Worked problems in fitting a nanobody to a mixed polar and greasy surface

The target is a bacterial DUF4406 domain-containing protein, and the site poses a chemical problem of variety. One helix offers an acid (D58) beside small or greasy residues (A57, I60, A61). Nearby lie a histidine (H49), a lysine on a loop (K14), and a turn rich in serine and glycine (S90, S91, G92) with exposed backbone. A binder must satisfy all of these at once. The binder here is a nanobody, whose three variable loops (CDR1, CDR2 and CDR3) do most of the touching. Structures and outcomes alike are computed, not measured, so real experiments could disagree.

Target sequence: MSKPVVYIASPYTKGDVAMNTHFQCKTFDTLLTDGKVWPIAPLWSHFQHTVFPRPYADWIAYDQALLPLYDACLRLTAHLPQVGYTQTESSGADGEVETFKRLGKPVFYSVEELYRWVDSRNAG
Starting nanobody: EVQLQASGGGFVQPGGSLRLSCAASGYTSDTYAIGWFRQAPGKEREFVSAIISGRDISTYYADSVKGRFTISRDNSKNTVYLQMNSLRAEDTATYYCAPLKYGSDYDAAEAYAYWGQGTQVTVSS

Backbone model:
């Protein structure tokens, strides 16, 4: 089977934006390096908004419109243990999870769970 | 730059109802993400309710107001309403509406900007 495209849903605004962004970038890089999935994250929307701001509703609609293109969701706590940072709560990320559930697509809460699912797809 | 104007506050007895309005000027998008927050003196702004147009229109409520408050939008007037029923003394606060600006965390005050003046709701015997 082709590599699944996996959406990373994790905190952005709640807590520390810089730590949350770093965590999401680190997760993206780890998934890309491991080579089992194609990672995708709303990092471009965040960057684009910084350069050309618009009402955030536009980004929610845009990101939500793209979710049906992806195979699965990875919902993570932003966790950077070396600096003692943890942020779990994100109503935005939870809203994305609910969209994946409504689409009948799998949601995982750890990289380990995700990779077990990928391995099981390939074994069939 | 959009500012949202909250109105419709007043004095009401416990158990009463009020409808707050949140009107936008200069905003014409079919997409919207509007939150209601409230602030009592000496307290931080507290999430009350949000309405968001994503794939579908979604509505969200703080646990303290679920079943009593209803958020809605009048598409023809570009106005968001907060219908407040079964009001209690603890609902007394200045109520604010604002659009999401910094992310999709609709229950986080730090995700919002362009805070206008609020409207006072006082629930008293």
């Amino acid at each position: 089977m082709s590599k699944p495209v996996v959406y990373i849903a994790s905190p952005y605004t709640k807590g520390d934006v810089a730590m949350n962004t770093h965590f999401q970038c680190k997760t993206f890089d780890t998934l890309l390096t491991d080579g089992k999935v194609w990672p995708i994250a709303p990092l471009w929307s965040h960057f684009q908004h910084t350069v050309f701001p618009r009402p955030y509703a536009d980004w929610i609609a845009y990101d939500q419109a793209l979710l049906p293109l992806y195979d699965a969701c990875l919902r993570l706590t932003a966790h950077l243990p070396q600096v003692g940072y943890t942020q779990t709560e994100s109503s935005g990320a939870d809203g994305e999870v609910e969209t994946f559930k409504r689409l009948g697509k799998p949601v995982f809460y750890s990289v380990e769970e995700l990779y077990r699912w990928v391995d099981s797809r390939n074994a069939g | 730059e959009v500012q949202l104007q909250a109105s419709g506050g007043g004095f009401v007895q416990p158990g009463g109802s009020l409808r707050l309005s949140c009107a936008a000027s200069g905003y014409t998008s079919d997409t919207y993400a509007i939150g209601w927050f409230r602030q009592a003196p000496g307290k931080e702004r507290e999430f009350v309710s949000a309405i968001i147009s994503g794939r579908d229109i979604s509505t969200y409520y703080a646990d303290s107001v679920k079943g009593r408050f209803t958020i809605s939008r009048d598409n023809s007037k570009n106005t968001v309403y907060l219908q407040m029923n079964s009001l209690r003394a603890e609902d007394t606060a200045t109520y604010y509406c604002a659009p999401l600006k910094y992310g999709s965390d609709y229950d986080a005050a730090e995700a919002y900007a362009y805070w206008g003046q609020g409207t006072q709701v006082t629930v008293s015997s």

Residues are numbered sequentially along each chain shown, not by an antibody scheme. Each variant is built on the reference, the best design so far, and compared with it. The starting nanobody is the first reference.

1. Is it correct to say that the T31->N variant outperforms the reference in binding the target? Correct; it is predicted to bind better, and N31 is carried forward. In CDR1, T31 sits against target A57 and A61 and hydrogen-bonds to D58. N31 keeps all of this and also rests against D58. A likely reason is that the polar amide suits the acid's surroundings.

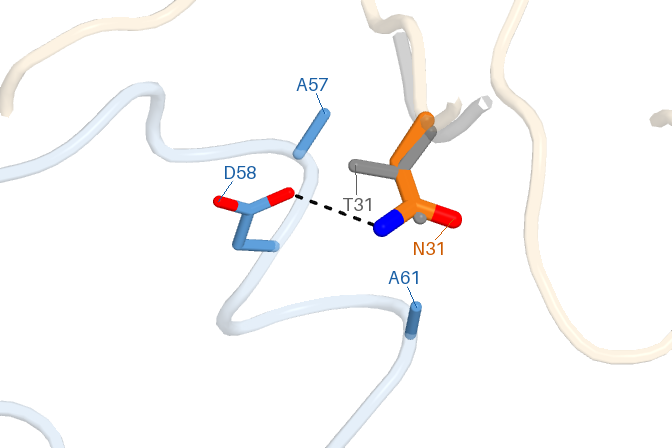
Close-up of T31->N, with the old side chain gray, the new one orange, and target residues A57, D58 and A61 blue. Only one of the repeated predictions is pictured each time, with dashes for its possible hydrogen bonds; the text counts only contacts that most of the models share.

2. I'm worried I52->L + G103->S might wreck binding. Should I be? Yes, binding is predicted to worsen greatly, so the reference stands. In the reference, I52 of CDR2 lies against target I60, while G103 of CDR3 only grazes T13 and Y56. The model cannot settle on a placement for the variant, so there are no new contacts to compare, and the pair doesn't show which edit does the harm.

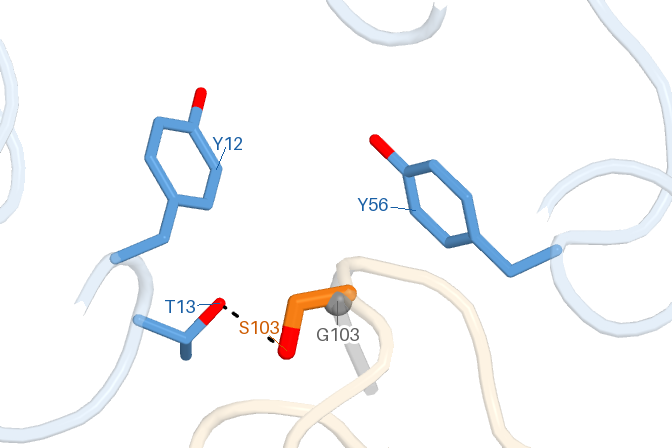
Close-up of G103->S, with target residues Y12, T13 and Y56.

3. Could N31->R weaken the interaction with the target? Yes, it likely weakens it by a large margin, and N31 stays. R31 forms a salt bridge with target D58, but the contacts with A57 and A61 disappear, and the neighboring binder residue S29 loses its hydrogen bond to D58. Opposite charge alone seems not to be enough here; the long arginine probably costs the close fit that a compact side chain allows.

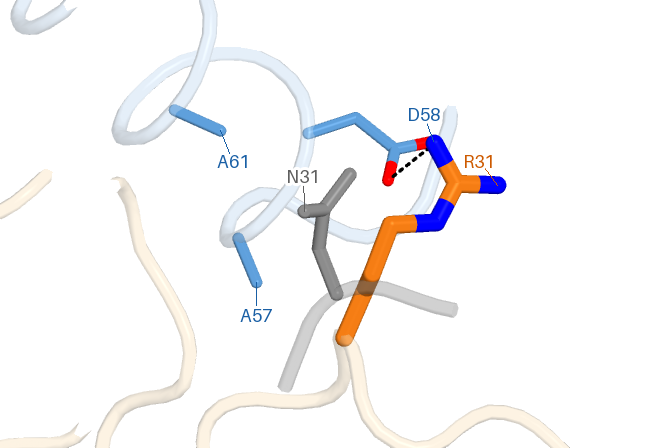
Close-up of N31->R, with target residues A57, D58 and A61.

4. Does K101->S compromise recognition of the target? No, recognition is predicted to be about the same, and the reference is kept. K101, in CDR3, reaches target H49 through a hydrogen bond from its own backbone, and S101 makes the same bond. The lysine side chain has no listed contact, which probably explains why losing its length and charge matters so little.

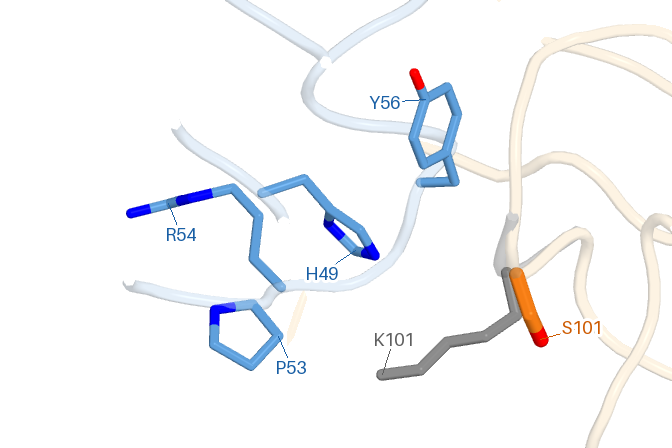
Close-up of K101->S, with target residues H49, P53, R54 and Y56.

5. Is it correct to say that the D105->E variant outperforms the reference in binding the target? Incorrect; it is predicted to fall far behind, so D105 stays. The D105 side chain hydrogen-bonds to S90 and to the backbone of K14, S91 and G92. E105 keeps much of this and adds a bond to the S91 side chain, but loses the one to K14's backbone. The charge is unchanged, so the extra length is the likely culprit.

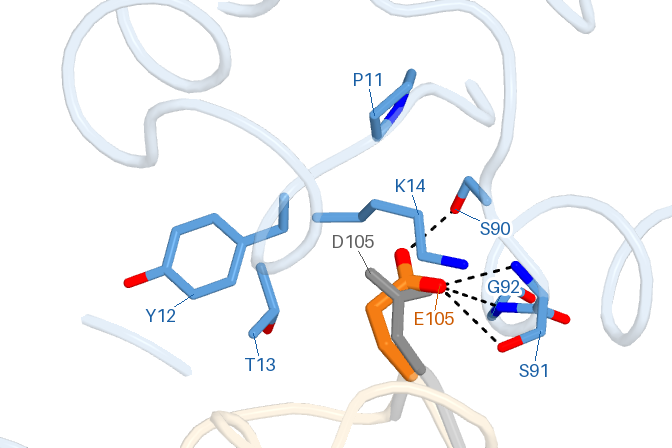
Close-up of D105->E, with target residues P11, Y12, T13, K14, S90, S91 and G92.

6. I'm worried Y27->I + R55->A might wreck binding. Should I be? No, the pair is predicted to leave binding about where it was, and the reference is unchanged. Y27, in CDR1, only brushes target P55 and A57, and I27 has no lasting contact. R55, in CDR2, lies along Q64, while A55 merely grazes it. These side chains probably contribute little at the edge of the site, though the paired test could hide opposing effects.

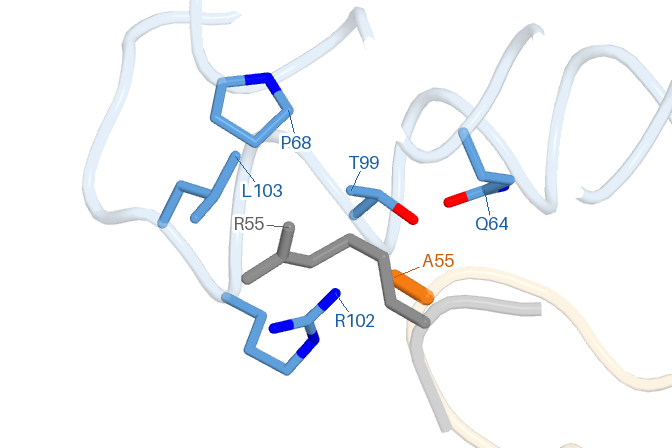
Close-up of R55->A, with target residues Q64, P68, T99, R102 and L103.

7. Could S104->Y weaken the interaction with the target? Yes, it likely weakens it, and S104 is kept. This CDR3 serine rests on target I60. Y104 covers far more, touching H46, Y56, W59, I60 and D63, and hydrogen-bonds to D63. The contacts therefore don't explain the predicted loss, which is a useful warning that more contact need not mean better binding.

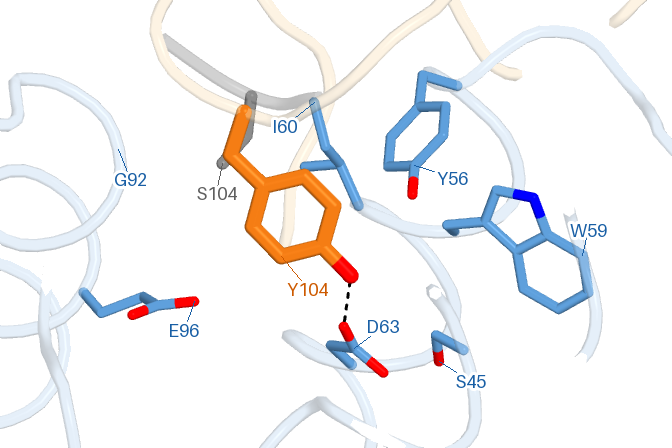
Close-up of S104->Y, with target residues S45, Y56, W59, I60, D63, G92 and E96.

8. Does D105->N + A111->L compromise recognition of the target? Yes, recognition is predicted to be badly compromised, and the reference holds. D105 bonds to the S90 to G92 turn and to K14's backbone; A111, also in CDR3, sits against T13. The variant has no reliable modelled placement. N105 lacks the acid's charge and L111 is bulkier than alanine, but the pair cannot separate the two effects.

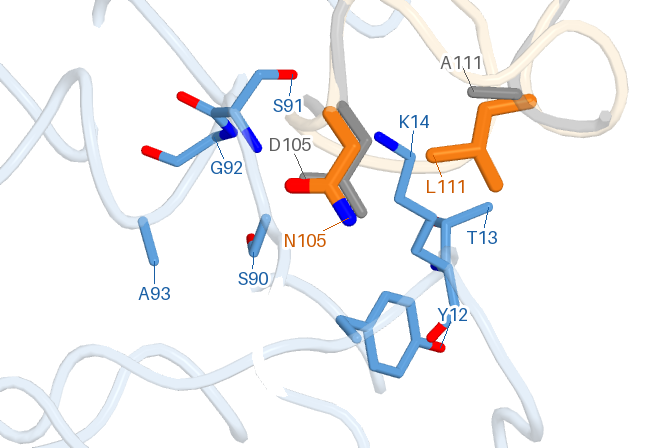
Close-up of D105->N + A111->L, laid onto the earlier design's pose, with target residues Y12, T13, K14, S90, S91, G92 and A93.

9. Is it correct to say that the Y106->H variant outperforms the reference in binding the target? Incorrect; it is predicted to be far worse, and Y106 stays. In CDR3, Y106 lies against target S91 and hydrogen-bonds to it through its backbone. H106 keeps both and adds a side-chain bond to S91, while neighboring D105 loses its contact with T13. That small loss hardly accounts for so large a drop.

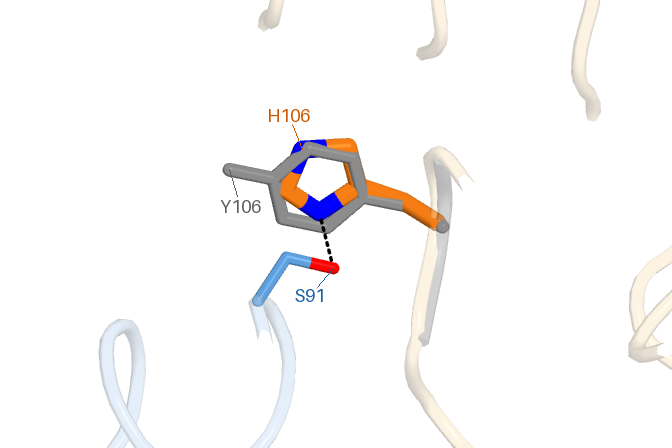
Close-up of Y106->H, with target residue S91.

10. I'm worried A33->F + D105->Y might wreck binding. Should I be? Yes, binding is predicted to worsen greatly, so neither edit is kept. A33, in CDR1, sits against target A57, and D105 holds the serine-glycine turn. The model gives no dependable placement. Y105 has no negative charge to offer, a plausible part of the problem given how poorly even D105->E fared, but the share due to F33 is unknown.

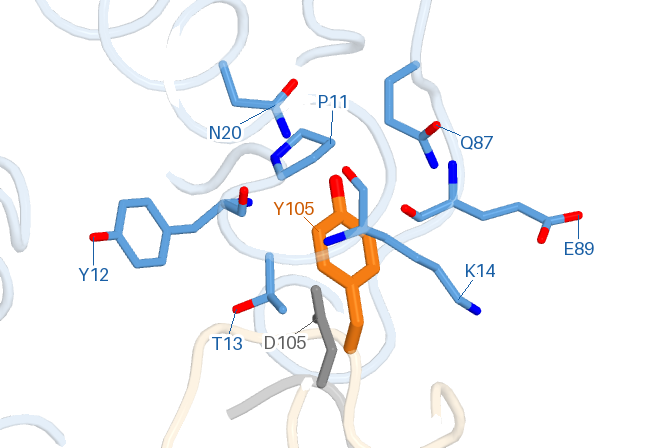
Close-up of D105->Y, laid onto the earlier design's pose, with target residues P11, Y12, T13, K14, N20, Q87 and E89.

11. Could D56->E + D105->L weaken the interaction with the target? Yes, it likely weakens it severely, and the reference remains. D56, in CDR2, only skims target R102, whereas D105 makes several hydrogen bonds. L105 can make none with its greasy side chain, which probably matters. Still, the variant's placement is unresolved and the edits came together, so the blame isn't proven.

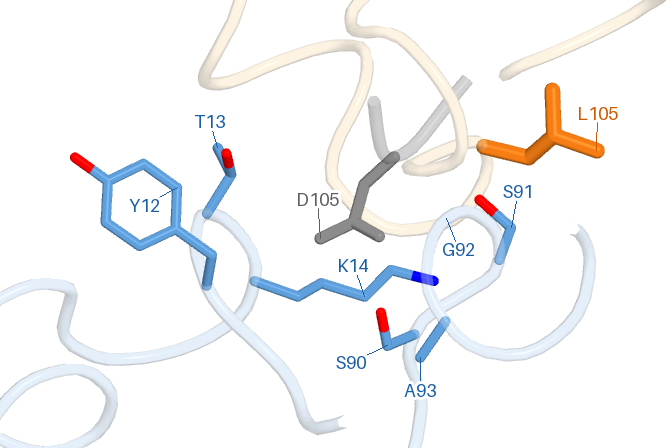
Close-up of D105->L, laid onto the earlier design's pose, with target residues Y12, T13, K14, S90, S91, G92 and A93.

12. Does S58->T + K101->N compromise recognition of the target? No, recognition is predicted to improve, and both edits are carried forward. N101 keeps the backbone hydrogen bond to target H49 and adds one from its side chain, a likely benefit of the polar amide. Residue 58, in CDR2, has no lasting target contact before or after. The visible gain is at 101, but the pair doesn't isolate its effect.

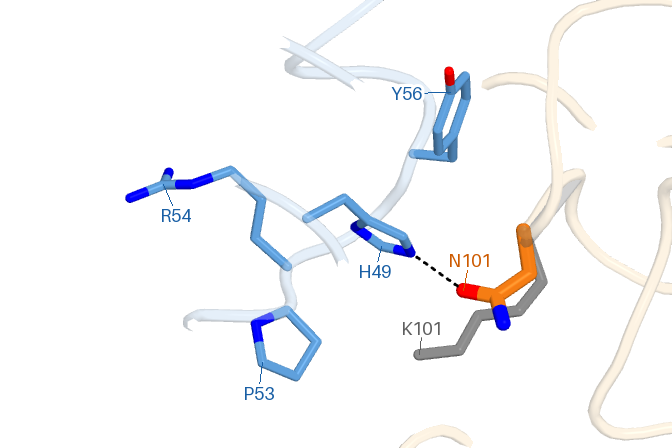
Close-up of K101->N, with target residues H49, P53, R54 and Y56.

13. Is it correct to say that the S104->G variant outperforms the reference in binding the target? Incorrect; it is predicted to be far worse, and S104 stays. The serine rests on target I60, and glycine has no side chain to put there, which may be part of the cost. The variant's placement is too uncertain to show more.

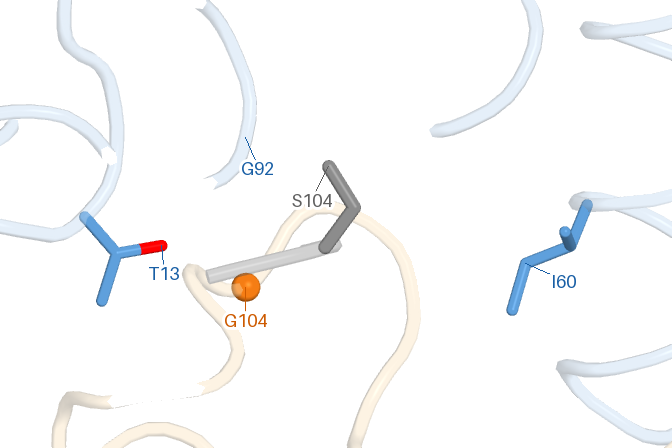
Close-up of S104->G, with target residues T13, I60 and G92.

14. I'm worried N101->Q + S104->D might wreck binding. Should I be? No, the prediction is roughly level, so the reference is retained. Q101 keeps the backbone bond to target H49 but loses the side-chain one. D104 touches I60 and G92, yet sits near the like-charged E96. Elsewhere, L100 gains a backbone-to-backbone bond with Y56, and D105 gains contacts with T13 and K14. Gains and losses may simply offset.

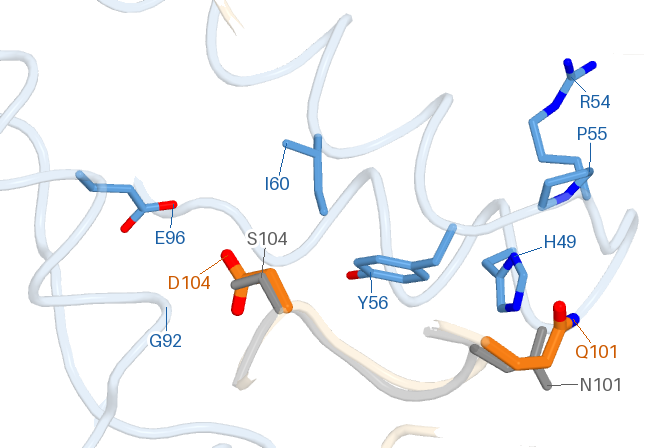
Close-up of N101->Q + S104->D, with target residues H49, R54, P55, Y56, I60, G92 and E96.

15. Could D107->S weaken the interaction with the target? Yes, it likely weakens it, and D107 is kept. This CDR3 acid forms a salt bridge with target K14 and hydrogen-bonds to S91. S107 still bonds to S91, now through its backbone as well, and binder R55 gains contact with P68. But neutral serine cannot pair with the lysine's charge, the likeliest reason for the decline.

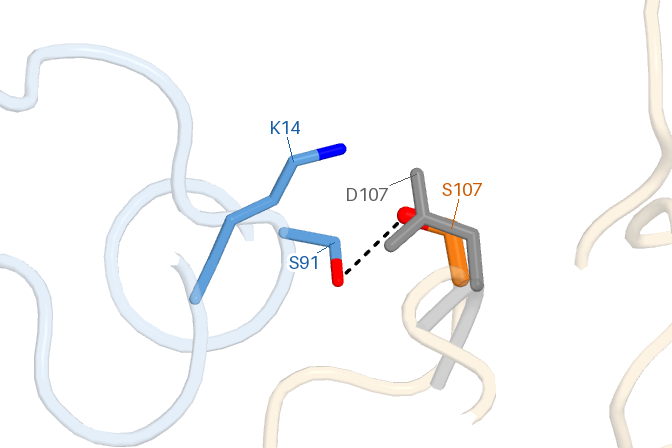
Close-up of D107->S, with target residues K14 and S91.

16. Does I52->F + Y106->T compromise recognition of the target? Yes, recognition is predicted to suffer greatly, and the reference is unchanged. I52 rests on target I60, and Y106 covers S91. F52 is bulkier and T106 loses the aromatic ring, but with no trustworthy placement and two edits at once, the cause stays open.

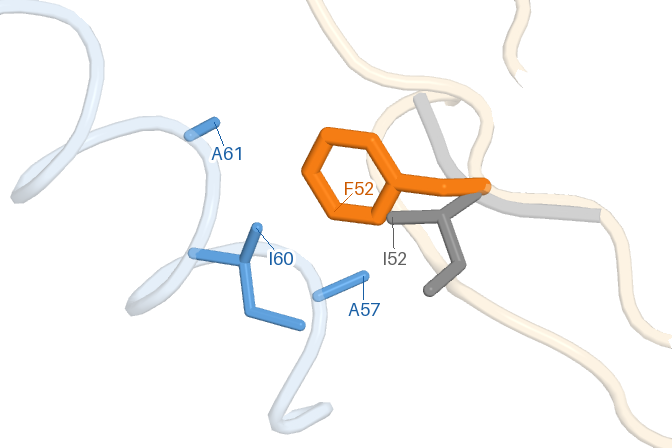
Close-up of I52->F, laid onto the earlier design's pose, with target residues A57, I60 and A61.

17. Is it correct to say that the G103->Q variant outperforms the reference in binding the target? Incorrect; it is predicted to be far worse, and G103 stays. The glycine lightly touches target Y12, T13, H46 and Y56. Glutamine is much larger, and there may be no room for it among them, though the variant's unresolved placement leaves that untested.

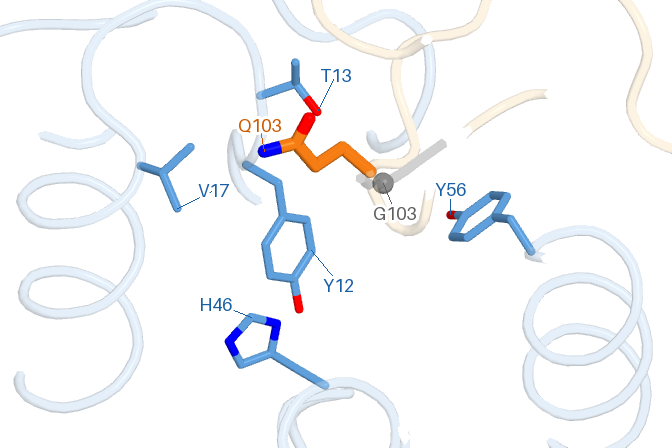
Close-up of G103->Q, with target residues Y12, T13, V17, H46 and Y56.

18. I'm worried S104->V might wreck binding. Should I be? Binding is indeed predicted to worsen, so S104 remains. V104 touches target I60 and G92, and N31 and R55 gain contacts with A61, Q64 and P68. Against that, A33 loses A57, I52 loses I60, and N101 loses its backbone bond to H49. The bulkier side chain may be disturbing its neighbors.

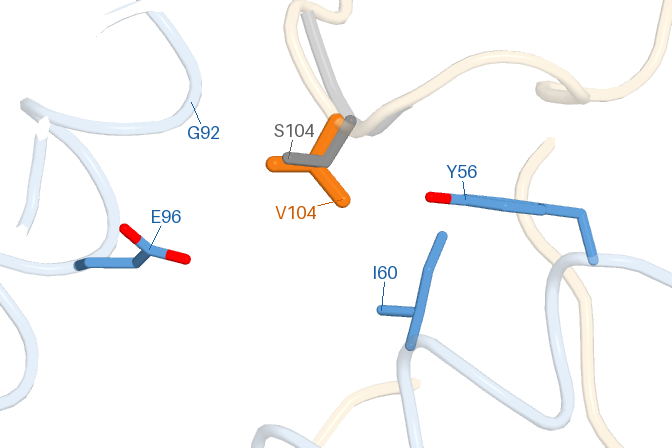
Close-up of S104->V, with target residues Y56, I60, G92 and E96.

The best design is therefore the variant from problem 12, carrying T31->N, S58->T and K101->N. It is predicted to bind far better than the starting nanobody, with moderate confidence in its modelled interface.

Final nanobody: EVQLQASGGGFVQPGGSLRLSCAASGYTSDNYAIGWFRQAPGKEREFVSAIISGRDITTYYADSVKGRFTISRDNSKNTVYLQMNSLRAEDTATYYCAPLNYGSDYDAAEAYAYWGQGTQVTVSS

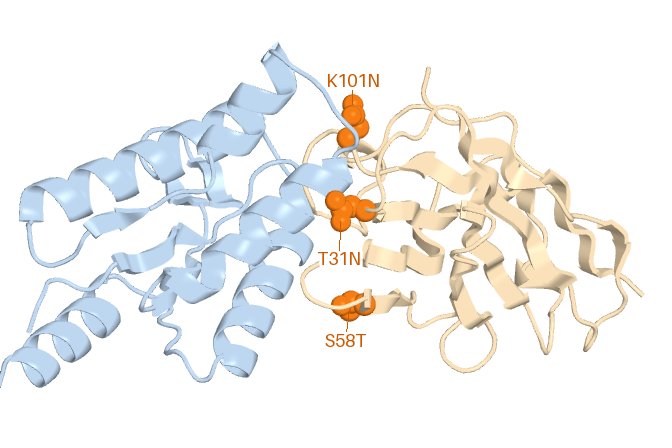
The whole final complex, with the target pale blue, the binder pale orange, and the side chains that differ from the start shown as orange spheres.

What does this target want from a binder? The predictions favor a compact polar side chain at 31, facing D58: asparagine does better than threonine, and arginine much worse despite its salt bridge. They favor aspartate at 105, where its side chain serves the S90 to G92 turn and K14's backbone. Glutamate alone fails badly there, and the asparagine, tyrosine and leucine variants fail too, though each came with a second edit. An acid at 107 to pair with K14 is also favored over serine.

At 106, tyrosine is favored over histidine, and at 103 glycine over glutamine. Serine suits 104: glycine, valine and tyrosine all look worse, while aspartate holds level only alongside N101->Q. At 101 the backbone bond to H49 tolerates several side chains, and asparagine looks promising, although its gain came with S58->T. Positions 27 and 55 appear forgiving when changed together. I52 and A33 touch the greasy helix face, but their own preferences remain unresolved.

What should be avoided? Chiefly, lengthening or replacing the acid at 105, putting bulk at 103, and judging an edit by its number of contacts alone.